Supplementary Note: Sequential mutations in a 63-residue minibinder against the RVP_2 domain-containing protein of Cephalotus follicularis

Target, RVP_2 domain-containing protein: MRVHGTIGHCQVILLIDSSSTHNFFNNKVVENSGLSPNSEGSFEVAIANGEKLSSSGLYDGVCIMLQGVPMVVDFYLLPLGGYDAVLGAQWLRTLGPILWEFSKLQMSFSTCGSNVVLQGMHRPENRL
Binder, starting design: GYEDPEEIKEDASYLAYYEEDKNGNWYVLAIDVETGKKYLIDIEKDYKVFAKFFGFAPFKIIN

Modelled complex:
């Protein structure tokens, strides 16, 4: 599910991806946001087609905004196509119970006593 | 018991819990909100279930 959000002050498209274990973002997000890595190095990443990619940095404690809600997420740097970032199971676990409504392309959860509903994009640049 | 993850439907709603076990394996407990049926989905083994709804882009760190 693709959603609009911000990383730092940069507007981005995030893929919420239950099949990914970790969170990733594109180098363009780093360049536009001025972030510095906490750990430089090489991290090996497996993708669905059996191909392996190398991530060159871990960025922890990155502030993001989803539907007006600030969150703190750790990201590995990875070249991505079609989206700027991926939010995986490591992040999804932190939300507690999630209501998935697949026909509406929506997910709902509670954070800090507030209910949040994220609306997925069916086409590029669709907004709610 | 748990139902077969392949029976998860595109037009249903699920209450989902994301968990990592002590060995670093990730799974999802999904509960159909209308029927109460429970599904235990292994993120790596049952990834095709997620591909039905979200598109296919599994990434994992391997060291």
């Amino acid at each position: 599910m693709r959603v609009h959000g911000t990383i730092g002050h940069c507007q981005v498209i995030l893929l919420i991806d239950s099949s990914s274990t970790h969170n990733f973002f594109n180098n363009k997000v780093v360049e536009n946001s001025g972030l510095s890595p906490n750990s430089e190095g090489s991290f090996e990443v497996a993708i669905a087609n059996g191909e392996k990619l190398s991530s060159s940095g871990l960025y922890d404690g990155v502030c993001i905004m989803l539907q007006g809600v600030p969150m703190v997420v750790d990201f590995y740097l990875l070249p991505l196509g079609g989206y700027d970032a991926v939010l995986g199971a490591q992040w999804l676990r932190t939300l507690g119970p999630i209501l998935w409504e697949f026909s509406k392309l929506q997910m709902s959860f509670s954070t800090c006593g507030s209910n949040v509903v994220l609306q997925g994009m069916h086409r590029p640049e669709n907004r709610l | 018991g748990y139902e077969d993850p392949e029976e998860i439907k595109e037009d249903a709603s699920y209450l989902a819990y994301y968990e990592e076990d002590k060995n670093g394996n990730w799974y999802v407990l999904a509960i159909d909100v209308e029927t109460g049926k429970k599904y235990l989905i292994d993120i790596e083994k049952d990834y095709k279930v997620f591909a039905k709804f979200f598109g296919f882009a599994p990434f994992k760190i391997i060291n």

The structures and the binding outcomes given here are both computed estimates of interface quality, and no experiment stands behind them.

1. The first mutant carried A30M, in the second strand of the binder. Ala30 had made no steady contact with the target. The mutant was predicted to bind more tightly than the starting design and became the running best, so Met30 was carried forward. The new side chain packed on target Phe102. A likely reason is that the longer, nonpolar methionine reached an aromatic surface that alanine was too short to cover.

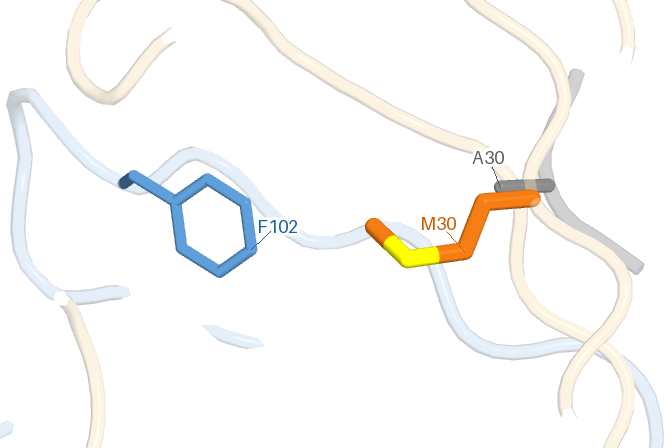
Close-up of A30M with target Phe102; the old side chain is gray, the new one orange and the target residue blue. Dashes in these pictures mark polar contacts in a single prediction; the discussion ignores those that don't recur across predictions.

2. The next mutant combined A16Y, in the first strand, with Y47W, in the first helix. Ala16 had paired with target Ile98 through a backbone-backbone hydrogen bond, and Tyr47 had packed on target Ala48. Predicted binding was far weaker, and the running best was kept. Tyr16 preserved the backbone bond and added packing on target Trp100 and Phe102, while Trp47 still packed on Ala48. However, binder Tyr18 lost its hydrogen bond to Trp100, Glu19 its salt bridge with target Arg93, and Trp26 its packing on target Thr21. The bulk added at position 16 may have disturbed these neighbors, but the pair was not separated.

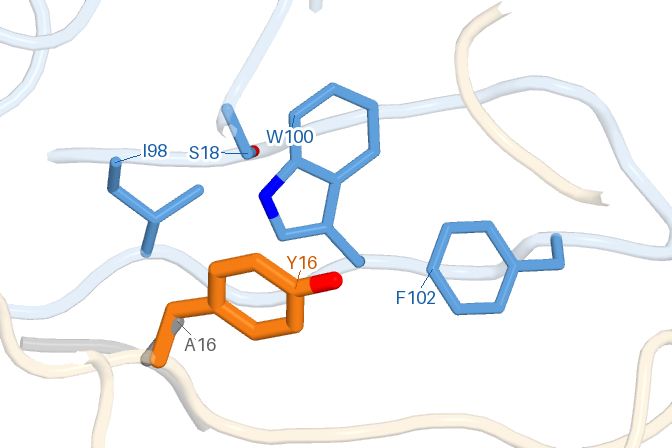
Close-up of A16Y with target Ser18, Ile98, Trp100 and Phe102.

3. I43V was a single mutation in a binder loop, where Ile43 had packed on target Ser19. The mutant came out behind the running best in the prediction and was not adopted. Val43 still packed on Ser19, and binder Phe56 gained packing on target Asp17. Elsewhere, Tyr18 no longer packed on target Ala89, and the salt bridge between Glu19 and target Arg93 was lost. Valine is one carbon shorter than isoleucine, so a slightly poorer fill at this site is a plausible cause.

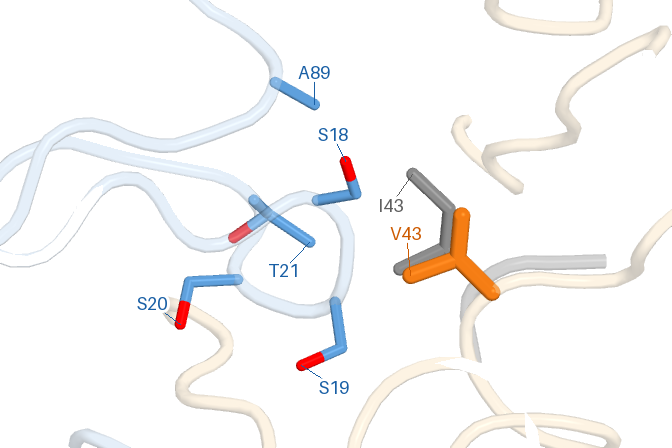
Close-up of I43V with target Ser18, Ser19, Ser20, Thr21 and Ala89.

4. Three mutations were made together: A16V/F53W/I62T. Ala16 had contributed the backbone bond to target Ile98, Phe53 had packed on target Phe102 from a loop, and Ile62, near the C-terminus, had paired with the backbone of target Glu44 and packed on Ala46. By the score, this mutant was far inferior, and none of its mutations was kept. Val16 retained its backbone bond and packed on target Trp100; Trp53 still packed on Phe102. Thr62 gained side-chain hydrogen bonds to Glu44 but gave up the packing on Ala46. Tyr18 lost its hydrogen bond to Trp100, and Glu19 its salt bridge with Arg93. The polar bonds at position 62 evidently did not offset the other changes, whose separate shares are unknown.

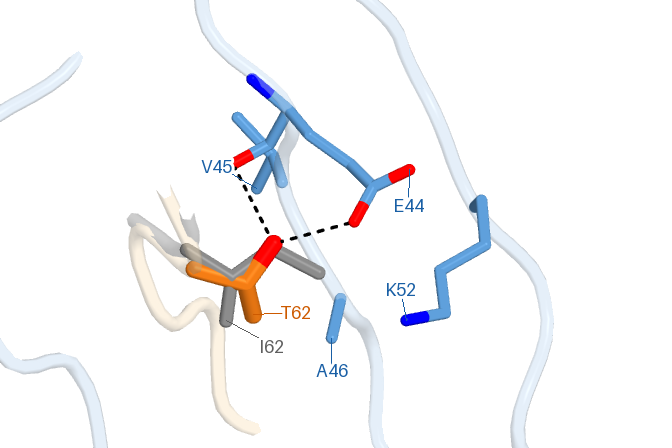
Close-up of I62T with target Glu44, Val45, Ala46 and Lys52.

5. L15G/Y18F/I62R changed two first-strand residues and the same C-terminal position. Leu15 had packed on target Leu99. Tyr18 had hydrogen-bonded to target Ser18 and Trp100 while packing on Ser18, Ala89, Leu92, Arg93 and Ile98. Ile62 had packed on Ala46 beside its backbone pairing with Glu44. The mutant was a far poorer predicted binder, and the running best stood. Gly15 made only marginal contact with the target. Phe18 kept most of the packing and added Trp100, but lost both hydrogen bonds and the contact with Ala89. Arg62 held the contacts of Ile62. Lost nonpolar surface at 15 and lost polarity at 18 are both reasonable suspects.

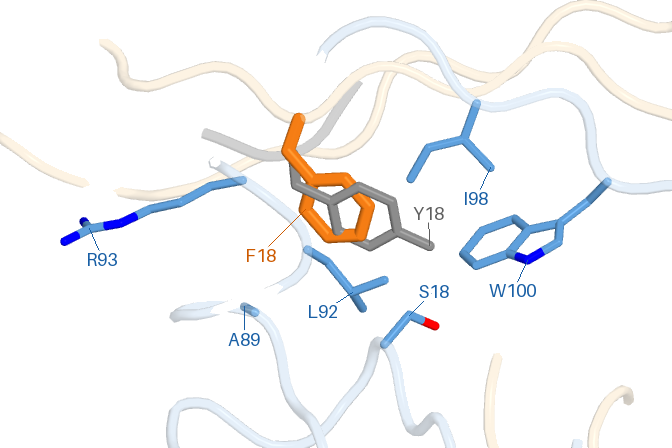
Close-up of Y18F, from the L15G/Y18F/I62R mutant, with target Ser18, Ala89, Leu92, Arg93, Ile98 and Trp100.

6. A12L/L15P/A16P placed two adjacent prolines in the first strand and a leucine just before it. Ala12 had only grazed target Trp100 and Phe102, Leu15 had packed on Leu99, and Ala16 had held the backbone bond to Ile98. Predicted binding collapsed to far below that of the running best, which was retained. The model could not place these residues against the target with confidence, so no new contacts can be described. Proline lacks the backbone N–H found in other residues and restricts the chain, which probably makes it a poor fit for a strand that pairs with the target.

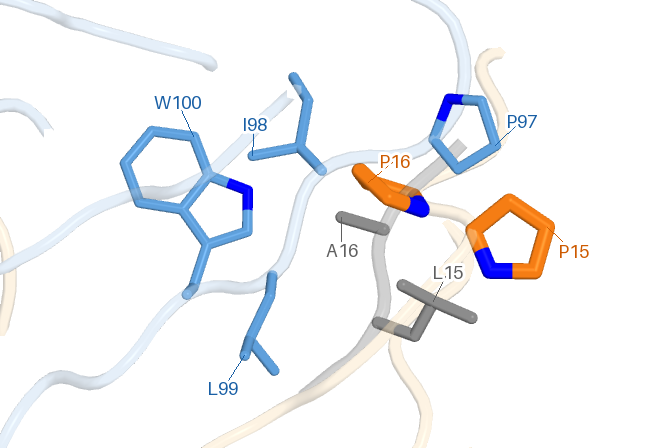
Close-up of L15P and A16P with target Pro97, Ile98, Leu99 and Trp100.

7. In Y18F/N63Y, Tyr18 again gave way to phenylalanine, this time alongside a change at the C-terminal residue. Tyr18 had its two hydrogen bonds and broad packing, as above; Asn63 had no steady contact. The mutant was predicted to bind more weakly and was set aside. Phe18 retained every packing contact of the tyrosine and added Trp100, but the hydrogen bonds to target Ser18 and Trp100 were gone. Tyr63 only brushed target Glu44. The missing hydroxyl is the clearest chemical difference, although N63Y was not tested apart from it.

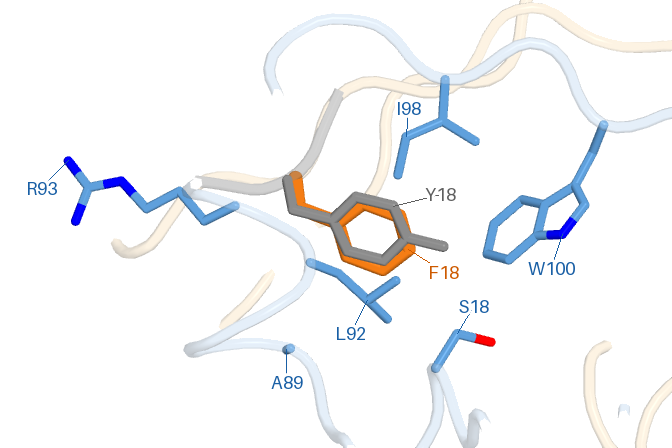
Close-up of Y18F, from the Y18F/N63Y mutant, with target Ser18, Ala89, Leu92, Arg93, Ile98 and Trp100.

8. E10A removed a charged side chain from a loop near the N-terminus, where Glu10 had made slight contact with target Phe102 and Ser103. The mutant was predicted to bind about as tightly as the running best, and the mutation was not carried forward at this point. Ala10 touched the same two residues just as lightly. The carboxylate therefore seems to have contributed little here.

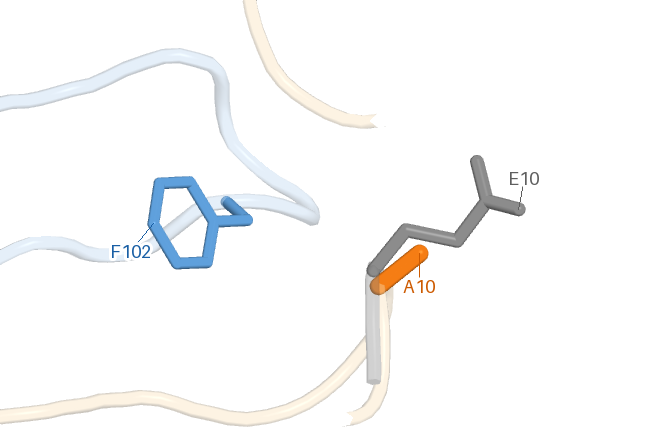
Close-up of E10A with target Phe102.

9. M30I returned to the second-strand position already changed to methionine, which packed on target Phe102. Binding was predicted to be weaker, and Met30 stayed. Ile30 made no steady contact with the target. Binder Tyr47 gained packing on target Ser19 and Ala57 a backbone hydrogen bond to Ser20, while Tyr18 lost its packing on Ala89 and Phe50 its packing on Ser19. The shorter, branched side chain probably could not reach Phe102 as methionine had.

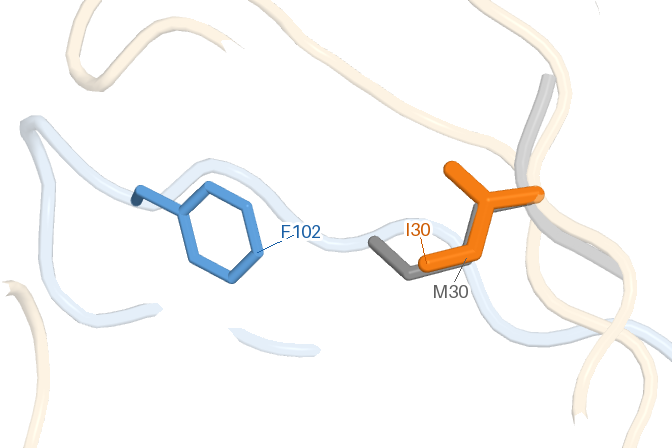
Close-up of M30I with target Phe102.

10. Y17R/E19T altered two first-strand residues. Tyr17 had packed on target Pro97, and Glu19 had formed a salt bridge with Arg93. This mutant was inferior by the score, leaving the running best unchanged. Arg17 packed on Gly96 instead, and Thr19 made no steady contact. Glu20 took up a salt bridge with Arg93, and Asn63 gained contacts with Glu44, including a hydrogen bond to its backbone. Loss of the aromatic ring at 17 and of the negative charge at 19 could each have contributed; the data do not divide them.

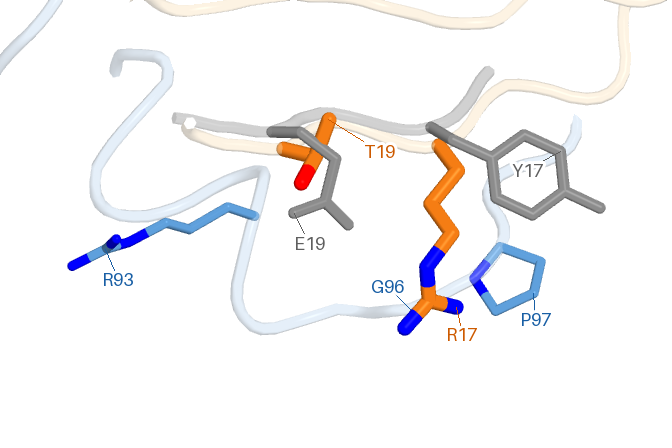
Close-up of Y17R and E19T with target Arg93, Gly96 and Pro97.

11. A57Q placed a longer, polar side chain in the C-terminal loop, where Ala57 had barely met target Asp17. No meaningful change in predicted binding followed, and Ala57 was retained. Gln57 formed a hydrogen bond to target Tyr83. That added bond evidently brought no net predicted gain, and the contacts do not show why.

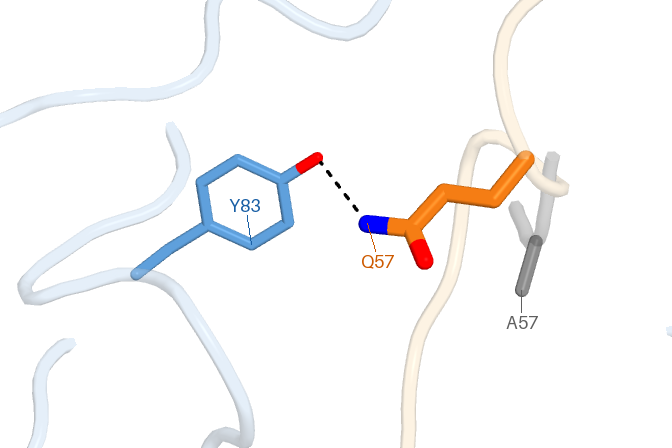
Close-up of A57Q with target Tyr83, the old binder laid onto the new pose.

12. L15E/Y18F put a charge where Leu15 had packed on target Leu99 and once more removed the hydroxyl of Tyr18, with its bonds to target Ser18 and Trp100. The result was a poorer predicted binder, and neither mutation was kept. Glu15 packed on Pro97 rather than Leu99. Phe18 preserved the packing and added Trp100, without the hydrogen bonds. Binder Ala16 gained packing on Trp100 and Ile43 on Ser18, whereas Phe50 lost Ser19. A charged group is a less natural partner for leucine than a nonpolar one, but either mutation could have been responsible.

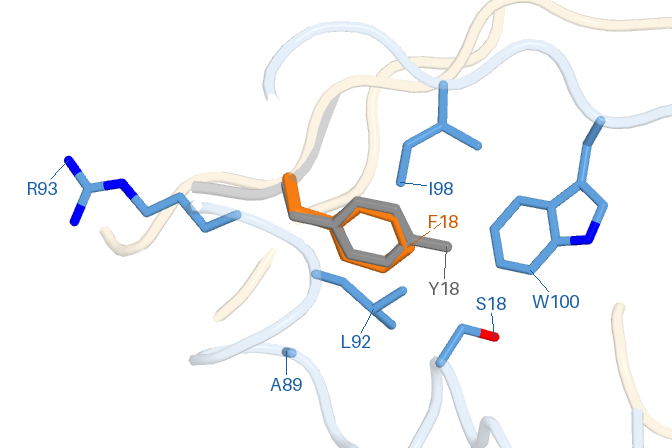
Close-up of Y18F, from the L15E/Y18F mutant, with target Ser18, Ala89, Leu92, Arg93, Ile98 and Trp100.

13. A16L/I43L tested leucine at two positions: Ala16, bonded through its backbone to target Ile98, and Ile43, packed on Ser19. The mutant fell behind the running best in the prediction and was dropped. Leu16 kept the backbone bond and packed on Trp100; Leu43 made only faint contact with Ser18, Ser19 and Ala89. Tyr18 lost its hydrogen bond to Trp100, Glu19 its salt bridge, and Trp26 its packing on target Gln90. As with the other larger side chains tried at 16, added packing there did not accompany a better prediction, perhaps because of crowding.

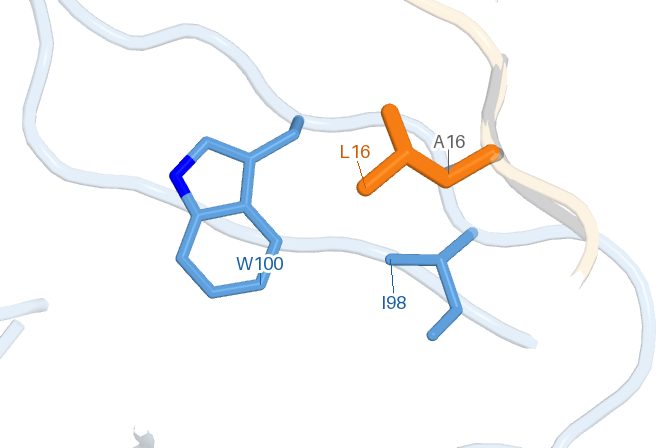
Close-up of A16L with target Ile98 and Trp100.

14. Y18L tested position 18 alone, replacing the tyrosine that bonded to target Ser18 and Trp100 and packed across Ser18, Ala89, Leu92, Arg93 and Ile98. Predicted binding was far weaker, and Tyr18 was kept. Leu18 packed only on Ala89 and Leu92. The salt bridge from Glu19 to Arg93 disappeared, as did the packing of Trp26 on Thr21 and Gln90, despite new contacts elsewhere. Leucine has neither the aromatic ring nor the hydroxyl, which probably explains much of the loss.

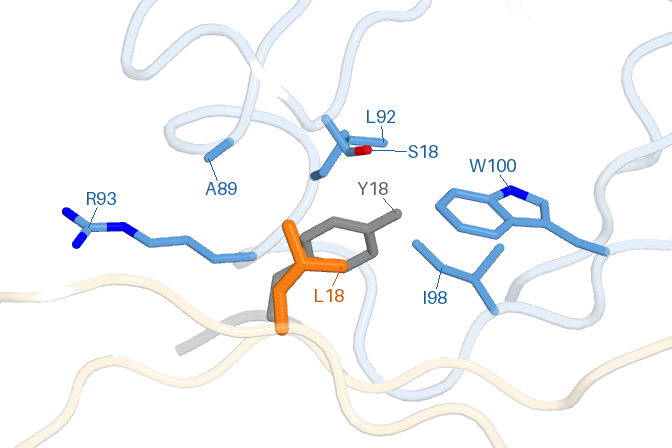
Close-up of Y18L with target Ser18, Ala89, Leu92, Arg93, Ile98 and Trp100.

15. G1Q/E10A/P58A combined two changes near the N-terminus with one in the C-terminal loop. Gly1 had no steady contact and Glu10 only a slight one, while Pro58 had packed on target Ser19 and Ala48 and paired with the Ala48 backbone. The mutant was superior by the score and became the running best, with all three mutations carried forward. Gln1 still made no steady contact, and Ala10 behaved as Glu10 had. Ala58 formed backbone hydrogen bonds to Asp17, Ser19 and Ser20 and packed on Ala48. Alanine has the backbone N–H that proline lacks, which may have helped, though P58A was not isolated.

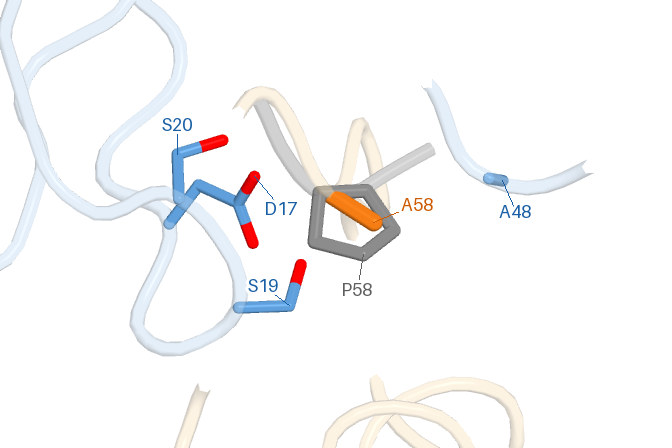
Close-up of P58A with target Asp17, Ser19, Ser20 and Ala48.

16. E19D/I61L made two conservative changes. Glu19 was by now only lightly in contact with target Arg93; Ile61 packed on His22, Phe24 and Tyr76 and had a backbone hydrogen bond to Thr21. This mutant came out ahead in the prediction, and both mutations entered the running best. Asp19 formed a salt bridge with Arg93. Leu61 kept its backbone bond and its packing on His22 and Tyr76 but not on Phe24, and Trp26 gained packing on His22. The restored charge pairing is a plausible contributor, not a proven one, since the two mutations came together.

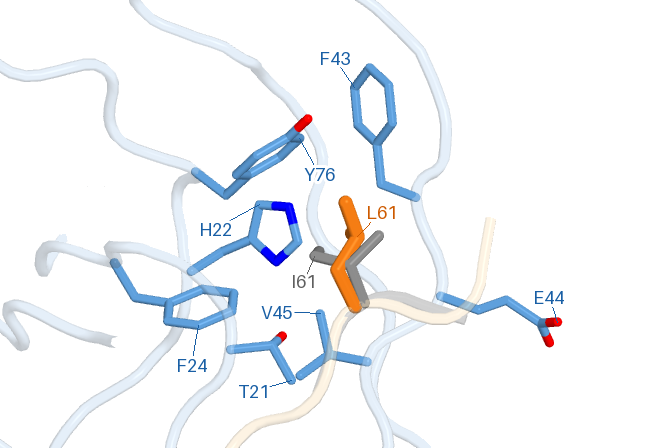
Close-up of I61L with target Thr21, His22, Phe24, Phe43, Glu44, Val45 and Tyr76.

17. Y14F/F53K/N63S changed the first strand, a loop and the C-terminus. Tyr14 had paired with the backbone of target Trp100 and packed on Phe102, Phe53 had also packed on Phe102, and Asn63 had lightly touched Ser42, Phe43 and Glu44. The mutant was predicted to bind far more weakly, and the running best was retained. Phe14 kept both contacts, and Ser63 hydrogen-bonded to the backbone of Glu44, but Lys53 had no steady contact. The salt bridge of Asp19 was also lost. Replacing an aromatic ring with a charged chain beside Phe102 is a likely cause, though not an isolated one.

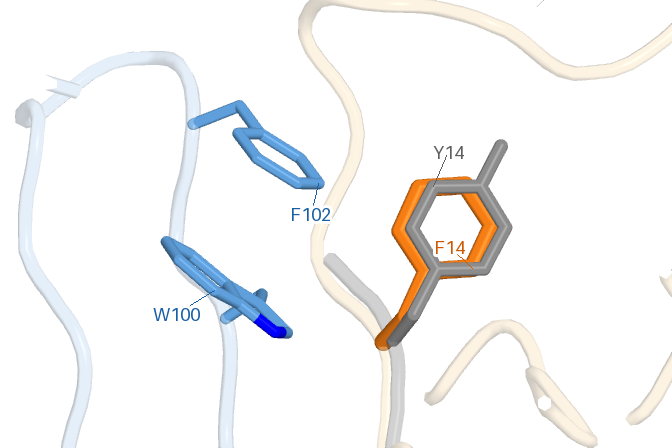
Close-up of Y14F with target Trp100 and Phe102.

The overall best was therefore the mutant from paragraph 16, carrying G1Q/E10A/E19D/A30M/P58A/I61L. It was predicted to bind far more tightly than the starting design.

Binder, best design: QYEDPEEIKADASYLAYYDEDKNGNWYVLMIDVETGKKYLIDIEKDYKVFAKFFGFAAFKLIN

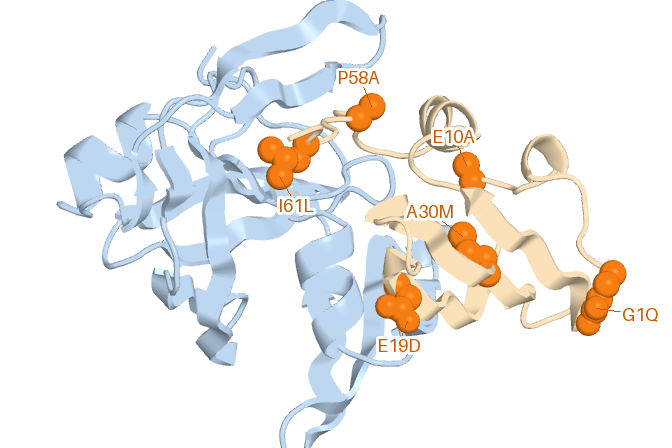
The whole complex, with the target pale blue, the binder pale orange and the side chains that differ from the starting design shown as orange spheres.

What this target wants from a binder, as far as the predictions go, is a strand that pairs with target residues 98 to 102 and a C-terminal loop that pairs with residues 44 to 46. They favor tyrosine at binder position 18: leucine alone was much worse, and phenylalanine appeared only in losing combinations. Position 30 favors a long, flexible, nonpolar side chain; methionine surpassed both alanine and isoleucine against Phe102. Position 43 favors isoleucine over valine, with leucine less certain.

Other preferences are tentative because mutations came together. Small Ala16 is the safer choice, since tyrosine, valine, leucine and proline all came in losing mutants. Nonpolar Leu15 and aromatic Phe53 also seem worth keeping, as does an acid at position 19 to face Arg93. Alanine at 58 and leucine at 61 accompanied gains. Positions 10 and 57 tolerated change. Prolines in the pairing strand are best avoided, and an added hydrogen bond should not be assumed to improve predicted binding.